Substitutions in a nanobody against a bacterial nucleotidyl transferase domain protein

The target is a bacterial polymerase nucleotidyl transferase domain-containing protein.

Target sequence: MQTKQKKIYDNEKIRFFTEEIKERLGTNLKQLILFGSHARGDFNEDSDYDFAVILNKKNAKSVNDIRETEVDFLNRFDELTASLIYDEKEWKQRLRLPIGINIEREGVRL

Starting nanobody, numbered sequentially along the chain: EVQLVESGGGVVQPGGSLRLSCVASRITVSGRWMAWYRQTPGNQRDWLATINREDETLYADSVKGRFTVSRDNAKNTVYLQMNSLRPEDTALYYCRDAQKKYWGQGTLVTVSS

Predicted starting complex, target first:
């Protein structure tokens, strides 16, 4: 049986999003984490691909780049994404809340 | 079961304006990822505009600055305001609920002299 990490690595849709985000954001991208049902493996046909995108600087250009990638993902795969966007300060604060704890527990770093 | 009904298409001269409406039933448009596409015969549907769950809007380069997507939650309606229309905007325009992957039937826009 493949491990959860290996199954996620083999997913072409997750690889596409990961590669596009890394290319567009470059060194401004600090972490990209898949979480939610696709990270847990209990997704269905209506499930979003949930990502946490942690940036060095959260600015309008970076947010737009992420939103453009979400549209590209939809147009190519007919699947929705939901990207939570944080800078590092915001992310540190979120790690104390249920959402951040869950992302750290179940998430897969890409 | 879900229906999306587009309207507001018609014939307009270059430089003119139209507002398309997409009335939804059996879903609410509030907080949903809704999008507009268009299609010419023999071609794939082209994405034009998105209004996402956070009410953020994105546009294809070909329509940026000319088209505006919005919604009126009280009327359960998504709009596409189209300004400065060009002959190449002639197409069948579709509304889409991307979350449930539903399409409307389309409304025809013709831009000609």
């Amino acid at each position: 049986m493949q491990t959860k990490q290996k199954k996620i690595y083999d997913n072409e849709k997750i690889r596409f999003f990961t590669e596009e985000i890394k290319e567009r954001l470059g060194t401004n991208l600090k972490q990209l984490i898949l979480f939610g049902s696709h990270a847990r493996g209990d997704f269905n046909e209506d499930s979003d691909y949930d990502f946490a995108v942690i940036l060095n600087k959260k600015n309008a250009k970076s947010v737009n780049d992420i939103r453009e990638t979400e549209v590209d993902f939809l147009n190519r795969f007919d699947e929705l994404t939901a990207s939570l966007i944080y800078d590092e300060k915001e992310w540190k604060q979120r790690l104390r809340l249920p959402i951040g704890i869950n992302i750290e527990r179940e998430g897969v770093r890409l | 079961e879900v229906q999306l009904v587009e309207s507001g298409g018609g014939v307009v001269q270059p430089g003119g304006s139209l507002r398309l409406s997409c009335v939804a039933s059996r879903i609410t448009v509030s907080g949903r990822w809704m999008a507009w596409y268009r299609q010419t015969p023999g071609n794939q549907r082209d994405w034009l505009a998105t209004i996402n769950r956070e009410d953020e809007t994105l546009y294809a380069d070909s329509v940026k600055g000319r088209f505006t997507v919005s919604r009126d939650n009280a009327k359960n309606t998504v709009y596409l305001q189209m300004n400065s229309l060009r002959p190449e905007d002639t197409a069948l325009y579709y509304c889409r609920d991307a979350q449930k992957k539903y399409w409307g039937q389309g409304t025809l826009v013709t831009v000609s002299s």

Every structure and binding outcome here is a computer prediction, with nothing measured.

Q: In the nanobody's CDR3, Ala98 rests against target Leu74, while Lys101 lies against target Asp78, hydrogen-bonds to its backbone and pairs with Glu79. Is the A98T, K101P variant predicted to bind better or worse than the starting design?

A: Far worse, and it has no dependable modelled position on the target. Proline gives up a positive charge beside acidic residues and threonine adds bulk, so either could be responsible. The starting design remains the current lead.

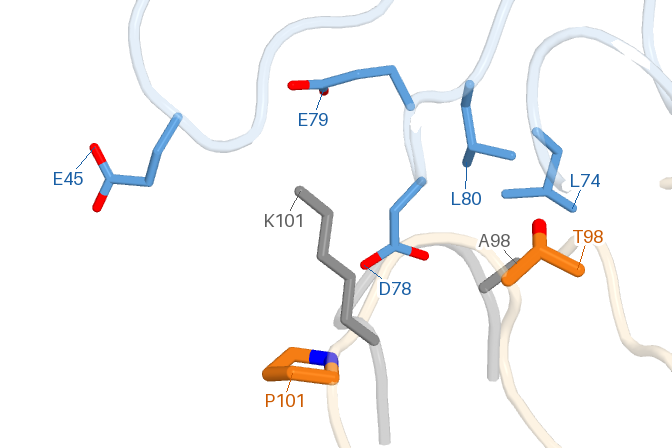
A98T and K101P overlaid on the earlier pose near target Leu74, Asp78 and Glu79, with old side chains gray, new ones orange and target residues blue. Here and below, any dashes link polar atoms that lie close in one sampled model; the description keeps to bonds found in a majority of the models.

Q: The nanobody's Trp33, in CDR1, covers target Glu70, Val71, Leu74 and Leu80, and its CDR3 Arg96 forms a salt bridge with target Asp78. Is it true that W33R with R96M binds more poorly than the current lead?

A: Yes, predicted binding is much poorer, with no reliable pose. Putting a charge on a largely hydrophobic patch is a plausible cause, but this trial cannot separate that from losing the salt bridge.

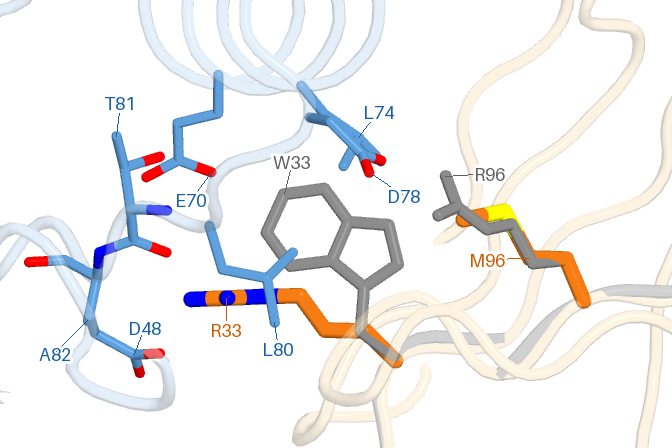
W33R and R96M overlaid on the earlier pose near target Glu70, Leu74, Asp78 and Leu80.

Q: Does A98W, which replaces the small CDR3 side chain touching target Leu74, favour binding or disfavour it?

A: The prediction strongly disfavours it, and the complex becomes uncertain. Tryptophan is hydrophobic, like the leucine opposite, but probably too large for a space that alanine fits.

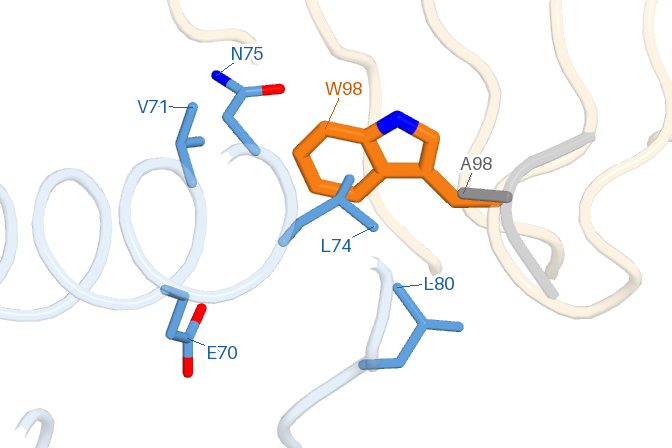
A98W overlaid on the earlier pose near target Val71, Leu74 and Asn75.

Q: The nanobody's CDR2 Leu58 lies along target Arg67 and Glu68, and its CDR3 Gln99 touches target Leu80. Is binding impaired by L58E with Q99K?

A: Yes, severely in the prediction, which finds no convincing placement. Glutamate might be repelled by target Glu68, and lysine brings a charge next to a leucine. Neither explanation is tested alone.

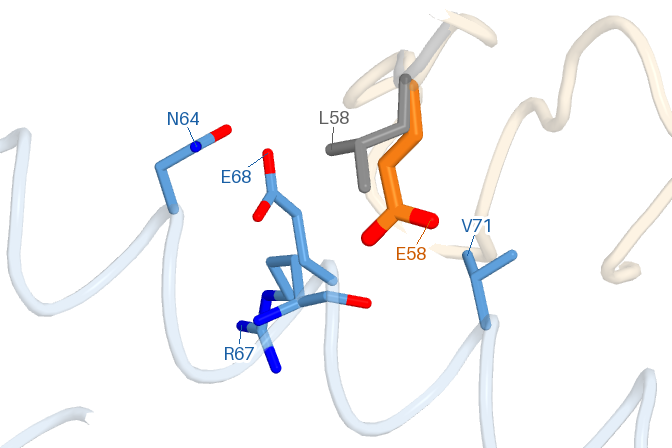
L58E overlaid on the earlier pose near target Arg67, Glu68 and Val71.

Q: In CDR2, Arg53 pairs with target Asp48 and hydrogen-bonds to the backbone of target Thr81, while Glu56 pairs with target Arg67. Does R53Q with E56S reduce binding?

A: Yes, modelled binding falls sharply and the pose is unreliable. Both replacements are neutral, so the likely cost is lost charge pairing, though each one's share is unknown.

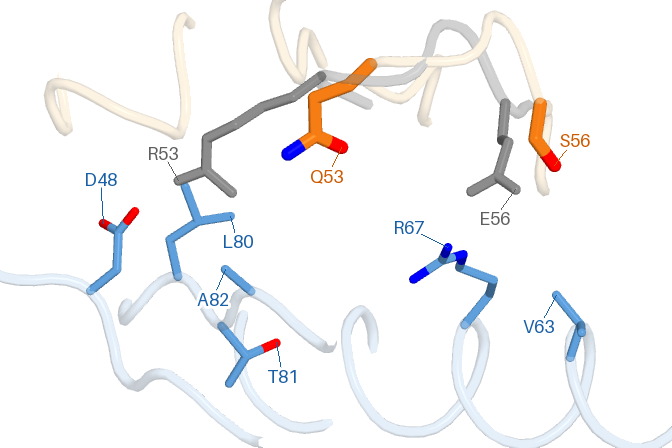
R53Q and E56S with target Asp48, Arg67 and Thr81.

Q: W33N replaces the CDR1 ring over target Glu70, Val71, Leu74 and Leu80, and L58Y replaces the CDR2 leucine beside target Arg67 and Glu68. Does this variant bind better or worse than the current lead?

A: It is predicted to bind far worse, without a trustworthy pose. Asparagine may leave the hydrophobic patch uncovered, tyrosine may crowd the target's helix, or both.

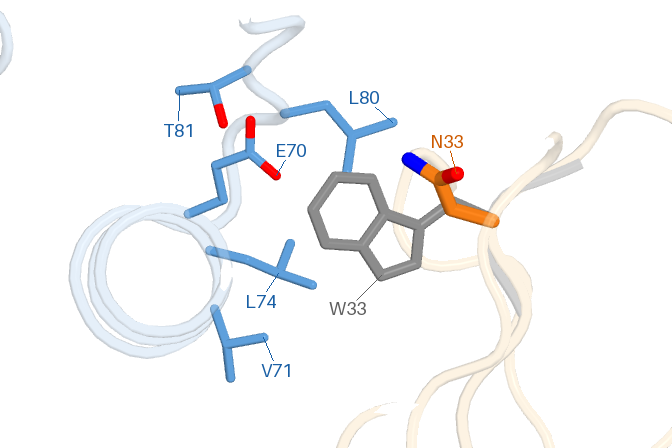
W33N overlaid on the earlier pose near target Glu70, Val71, Leu74 and Leu80.

Q: R96F removes the CDR3 salt bridge to target Asp78, and A98T changes the residue touching target Leu74. Would a colleague be right to expect poorer binding?

A: Yes, the prediction is much poorer and leaves the arrangement unresolved. A ring beside an aspartate and a branched side chain in alanine's place could each disturb the loop's fit.

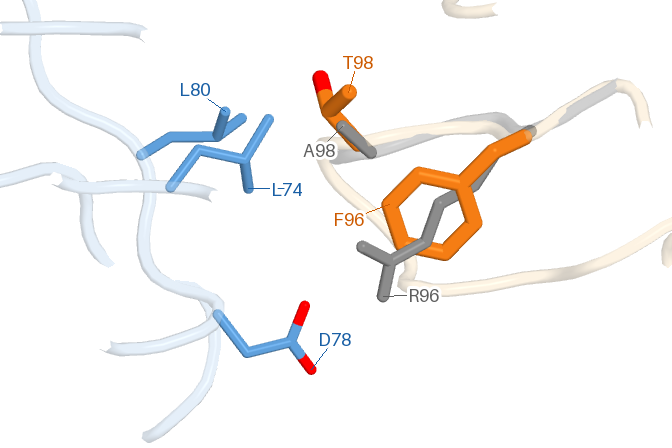
R96F and A98T overlaid on the earlier pose near target Leu74, Asp78 and Leu80.

Q: Does W33D alone, replacing the nanobody's contact with target Glu70, Val71, Leu74 and Leu80, favour binding or disfavour it?

A: It is heavily disfavoured, and no credible complex is predicted. This time position 33 alone is responsible. Aspartate probably covers too little hydrophobic surface and puts negative charge near target Glu70. The arginine and asparagine variants also fit a need for a broad, nonpolar ring.

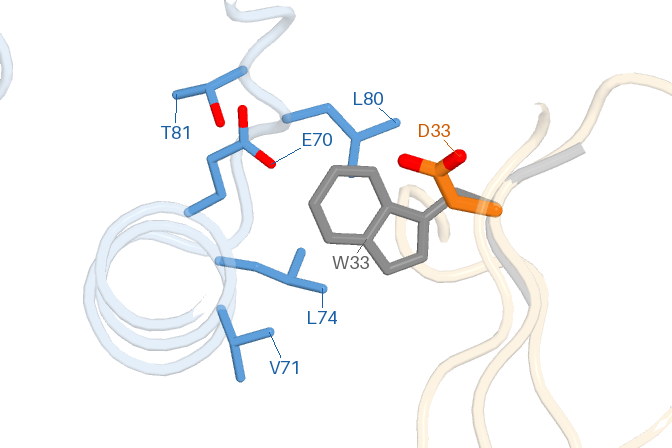
W33D overlaid on the earlier pose near target Glu70, Val71, Leu74 and Leu80.

Q: CDR2 Glu56 forms a salt bridge with target Arg67, and CDR3 Arg96 forms one with target Asp78. Is binding impaired by E56Y with R96G?

A: Not at all; predicted binding is enhanced, and this variant becomes the current lead. Tyr56 hydrogen-bonds to target Asn64 and lies against both it and Arg67, while Gly96 makes no lasting contact.

Elsewhere in the nanobody, Gln99 gains a hydrogen bond to the backbone of target Asp78, Lys100 gains one to the backbone of target Asn75, and Lys101 pairs with target Asp46. Framework Tyr37 loses its hydrogen bond to target Asn75. The ring probably adds useful surface while glycine lets CDR3 settle differently, but this trial cannot divide the credit.

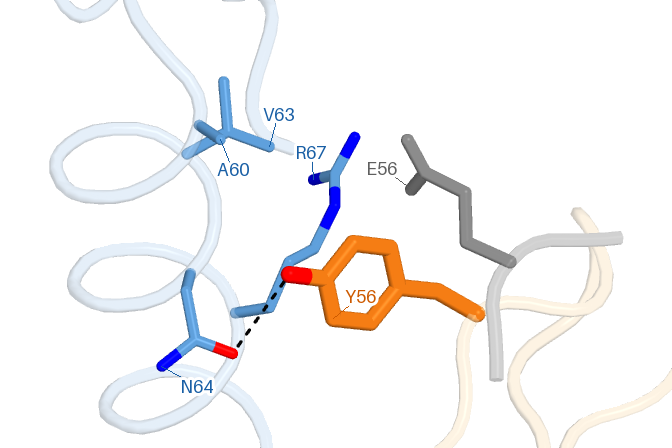
E56Y with target Val63, Asn64 and Arg67.

Q: In the current lead's CDR2, Arg53 pairs with target Asp48 and Glu54 pairs with target Arg67. Does R53Y with E54D reduce binding?

A: Yes, greatly according to the prediction, which cannot place the nanobody with assurance. Tyrosine cannot form arginine's salt bridge, and the shorter aspartate may not reach target Arg67. Either could explain the drop.

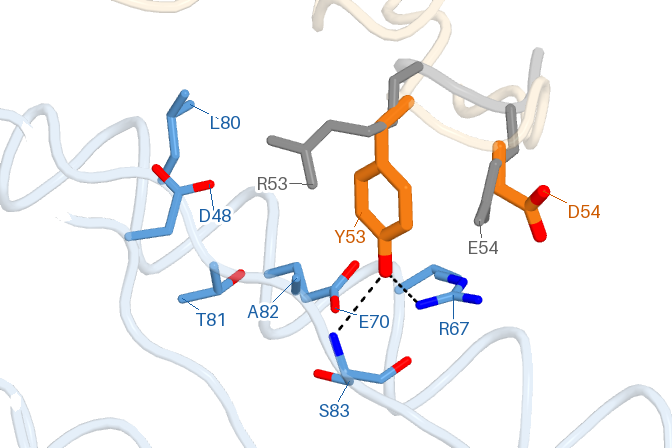
R53Y and E54D with target Asp48, Arg67 and Glu70.

Q: CDR3 Ala98 still touches target Leu74. Does the A98L variant bind better or worse than the current lead?

A: Far worse in the prediction, with no settled pose. Leucine against leucine is chemically reasonable, so, as with tryptophan, size is the likelier problem.

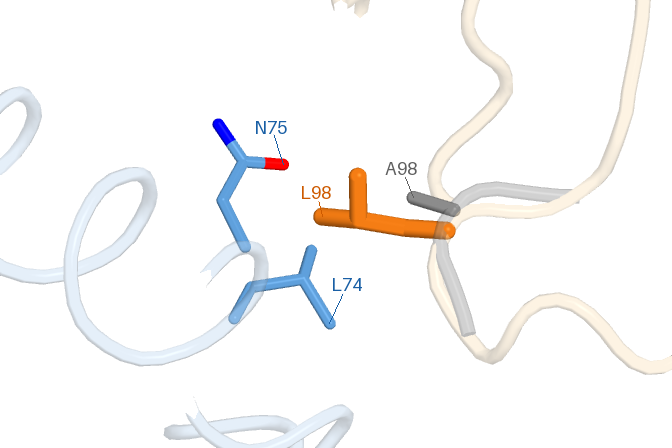
A98L overlaid on the earlier pose near target Leu74 and Asn75.

Q: CDR3 Lys101 now forms a salt bridge with target Asp46. Is it true that K101N binds more poorly than the current lead?

A: Yes, it is predicted to bind much more poorly, and its placement is doubtful. Asparagine is shorter and uncharged, which suggests that a long, positive side chain matters near this acidic target loop.

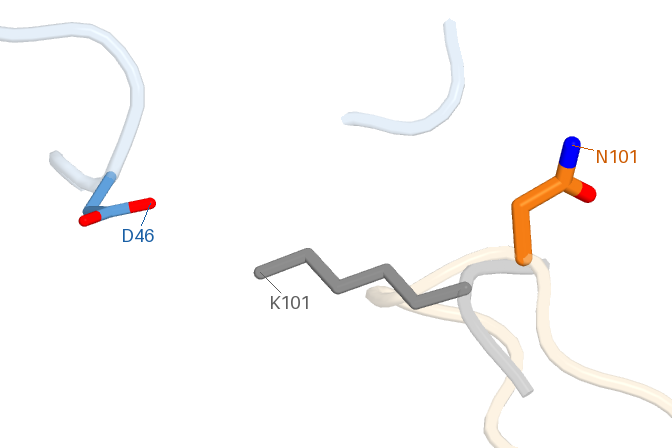
K101N overlaid on the earlier pose near target Asp46.

Q: CDR2 Leu58 sits against target Arg67, Glu68 and Val71 in the current lead. Does L58T favour binding or disfavour it?

A: The prediction favours it, and L58T joins E56Y and R96G in the current lead. Thr58 keeps contact with target Glu68 and Val71 but not Arg67, and framework Lys64 gains a salt bridge with target Glu68. Threonine branches close to the backbone, a shape that may fit the helix better and let that pair form.

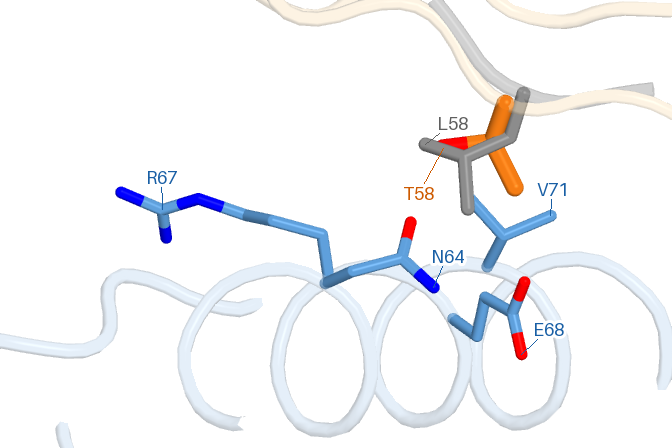
L58T with target Arg67, Glu68 and Val71.

Q: CDR3 Gly96 has no consistent contact with the target. Is binding impaired by G96R, which restores the original residue?

A: Yes, modelled binding is impaired, so glycine stays. Arg96 regains its salt bridge with target Asp78, and the nanobody's Lys101 again touches that residue and hydrogen-bonds to its backbone. However, Gln99 and Lys100 lose their hydrogen bonds to the target backbone, and Lys100 loses its own salt bridge with Asp78.

This isolates position 96 and suggests that glycine helps by allowing its neighbours a better arrangement. A new salt bridge can cost more than it brings.

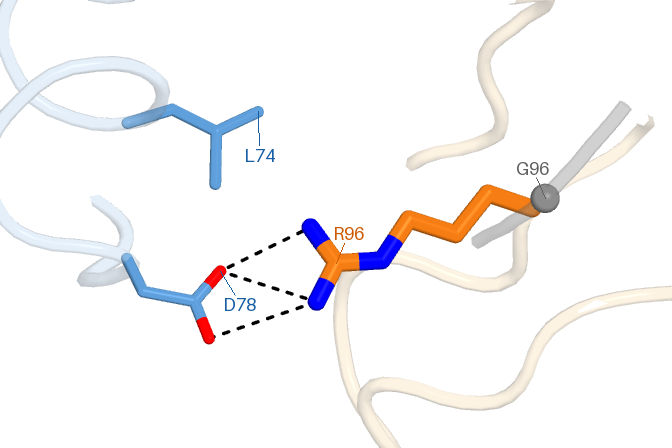
G96R with target Leu74 and Asp78.

Q: CDR2 Arg53 pairs with target Asp48, while Tyr56 hydrogen-bonds to target Asn64 and leans on Arg67. Does R53K with Y56P reduce binding?

A: Yes, predicted binding is reduced. Lys53 only grazes target Asp48, Pro56 has no persistent contact, and the nanobody's Trp33 loses touch with target Glu70. Lysine may lack the reach needed and proline lacks tyrosine's aromatic ring and hydroxyl, but their effects are mixed here.

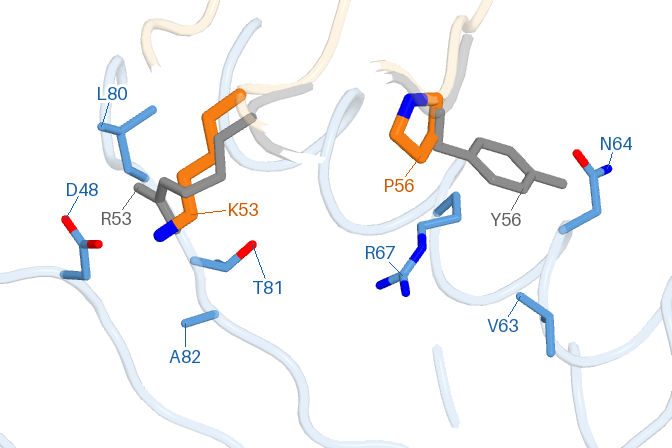
R53K and Y56P with target Asp48, Asn64 and Arg67.

Q: Y56G removes the CDR2 side chain that meets target Asn64 and Arg67. Does the variant bind better or worse than the current lead?

A: Far worse, by prediction. Gly56 hardly reaches target Arg67, and the hydrogen bond to Asn64 is gone. With nothing else substituted, this is good evidence that the tyrosine itself contributes.

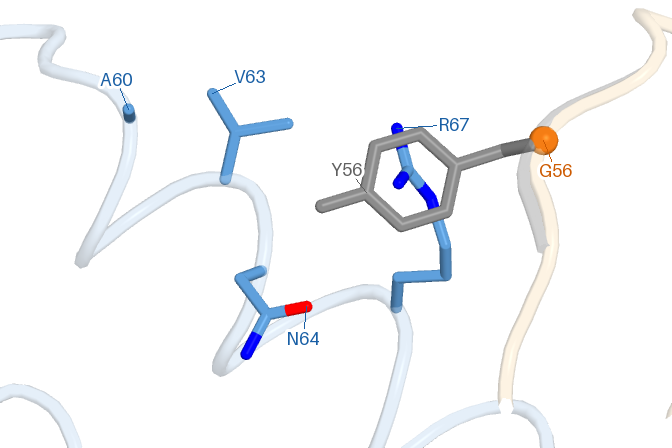
Y56G with target Val63, Asn64 and Arg67.

Q: CDR2 Thr58 touches target Glu68 and Val71. Is it true that T58I binds more poorly than the current lead?

A: No, it is predicted to bind more strongly, and Ile58 is carried forward. It keeps those contacts and also reaches target Arg67. Leucine touched the same residues, so the contacts alone do not explain the preference. Isoleucine may combine threonine's branching near the backbone with more hydrophobic surface.

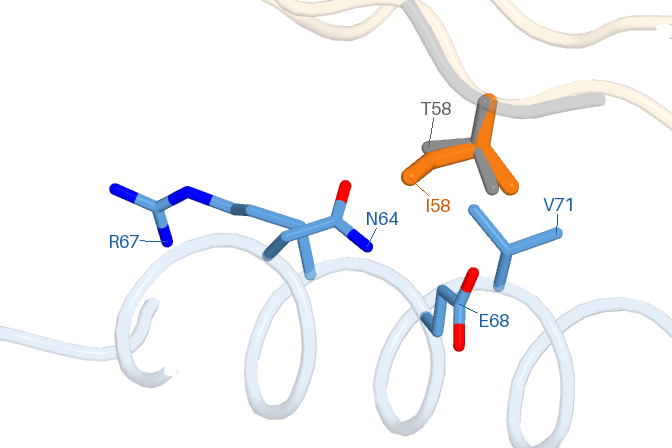
T58I with target Arg67, Glu68 and Val71.

Q: CDR2 Tyr56 hydrogen-bonds to target Asn64 and rests on both it and Arg67. Does Y56P alone favour binding or disfavour it?

A: It is strongly disfavoured, with no dependable predicted pose. Proline removes the tyrosine contacts and may also distort the loop. The drop is larger than when it accompanied R53K in an earlier lead, which the contacts do not explain.

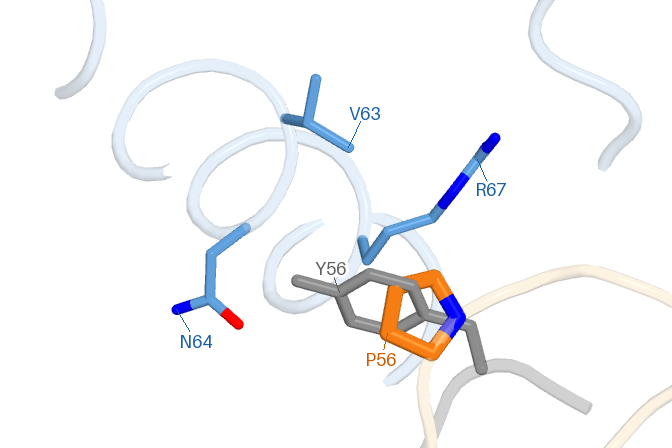
Y56P overlaid on the earlier pose near target Val63, Asn64 and Arg67.

Q: Is binding impaired by A98R, which replaces the CDR3 alanine beside target Leu74?

A: Yes, predicted binding is badly impaired and the pose is uncertain. Although the target has many acidic residues, this position faces a leucine. Arginine, like tryptophan and leucine, probably needs more room than there is.

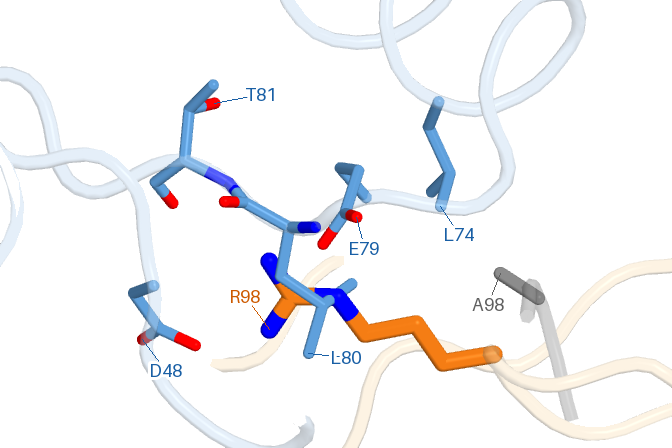
A98R overlaid on the earlier pose near target Leu74, Glu79 and Leu80.

The best design overall carries E56Y, L58I and R96G. It is predicted to bind far better than the starting nanobody, with a confidently modelled interface.

Final sequence: EVQLVESGGGVVQPGGSLRLSCVASRITVSGRWMAWYRQTPGNQRDWLATINREDYTIYADSVKGRFTVSRDNAKNTVYLQMNSLRPEDTALYYCGDAQKKYWGQGTLVTVSS

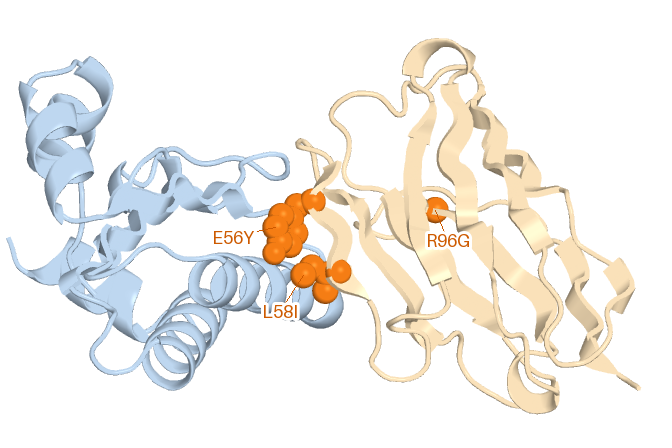
The final complex, with the target pale blue, the nanobody pale orange and side chains that differ from the start as orange spheres.

The predictions favour a binder that covers the target's hydrophobic patch of Val71, Leu74 and Leu80. The nanobody's Trp33 supplies a broad ring over the leucines, while Trp47 and Thr50 meet the valine, though those two were never varied. Position 98 seems to need something as small as alanine.

Along the target's helix, the predictions favour tyrosine at nanobody position 56, against target Asn64 and Arg67. At position 58 they favour a side chain branched near the backbone, with isoleucine ahead of threonine, and framework Lys64 pairs with target Glu68 nearby.

The target's acidic loops appear to suit positive partners, with the nanobody's Arg53 meeting Asp48 and its Lys100 meeting Asp78, although Arg53 was only changed alongside other residues. Lys101 also looks worth keeping, even though its salt bridge is not among the final contacts. Glycine is preferred to arginine at position 96, apparently letting Gln99 and Lys100 hydrogen-bond to the target backbone.

The substitutions to avoid, on these predictions, are small polar or charged residues at nanobody position 33, bulk at 98, glycine or proline at 56, and loss of the positive charge at 101.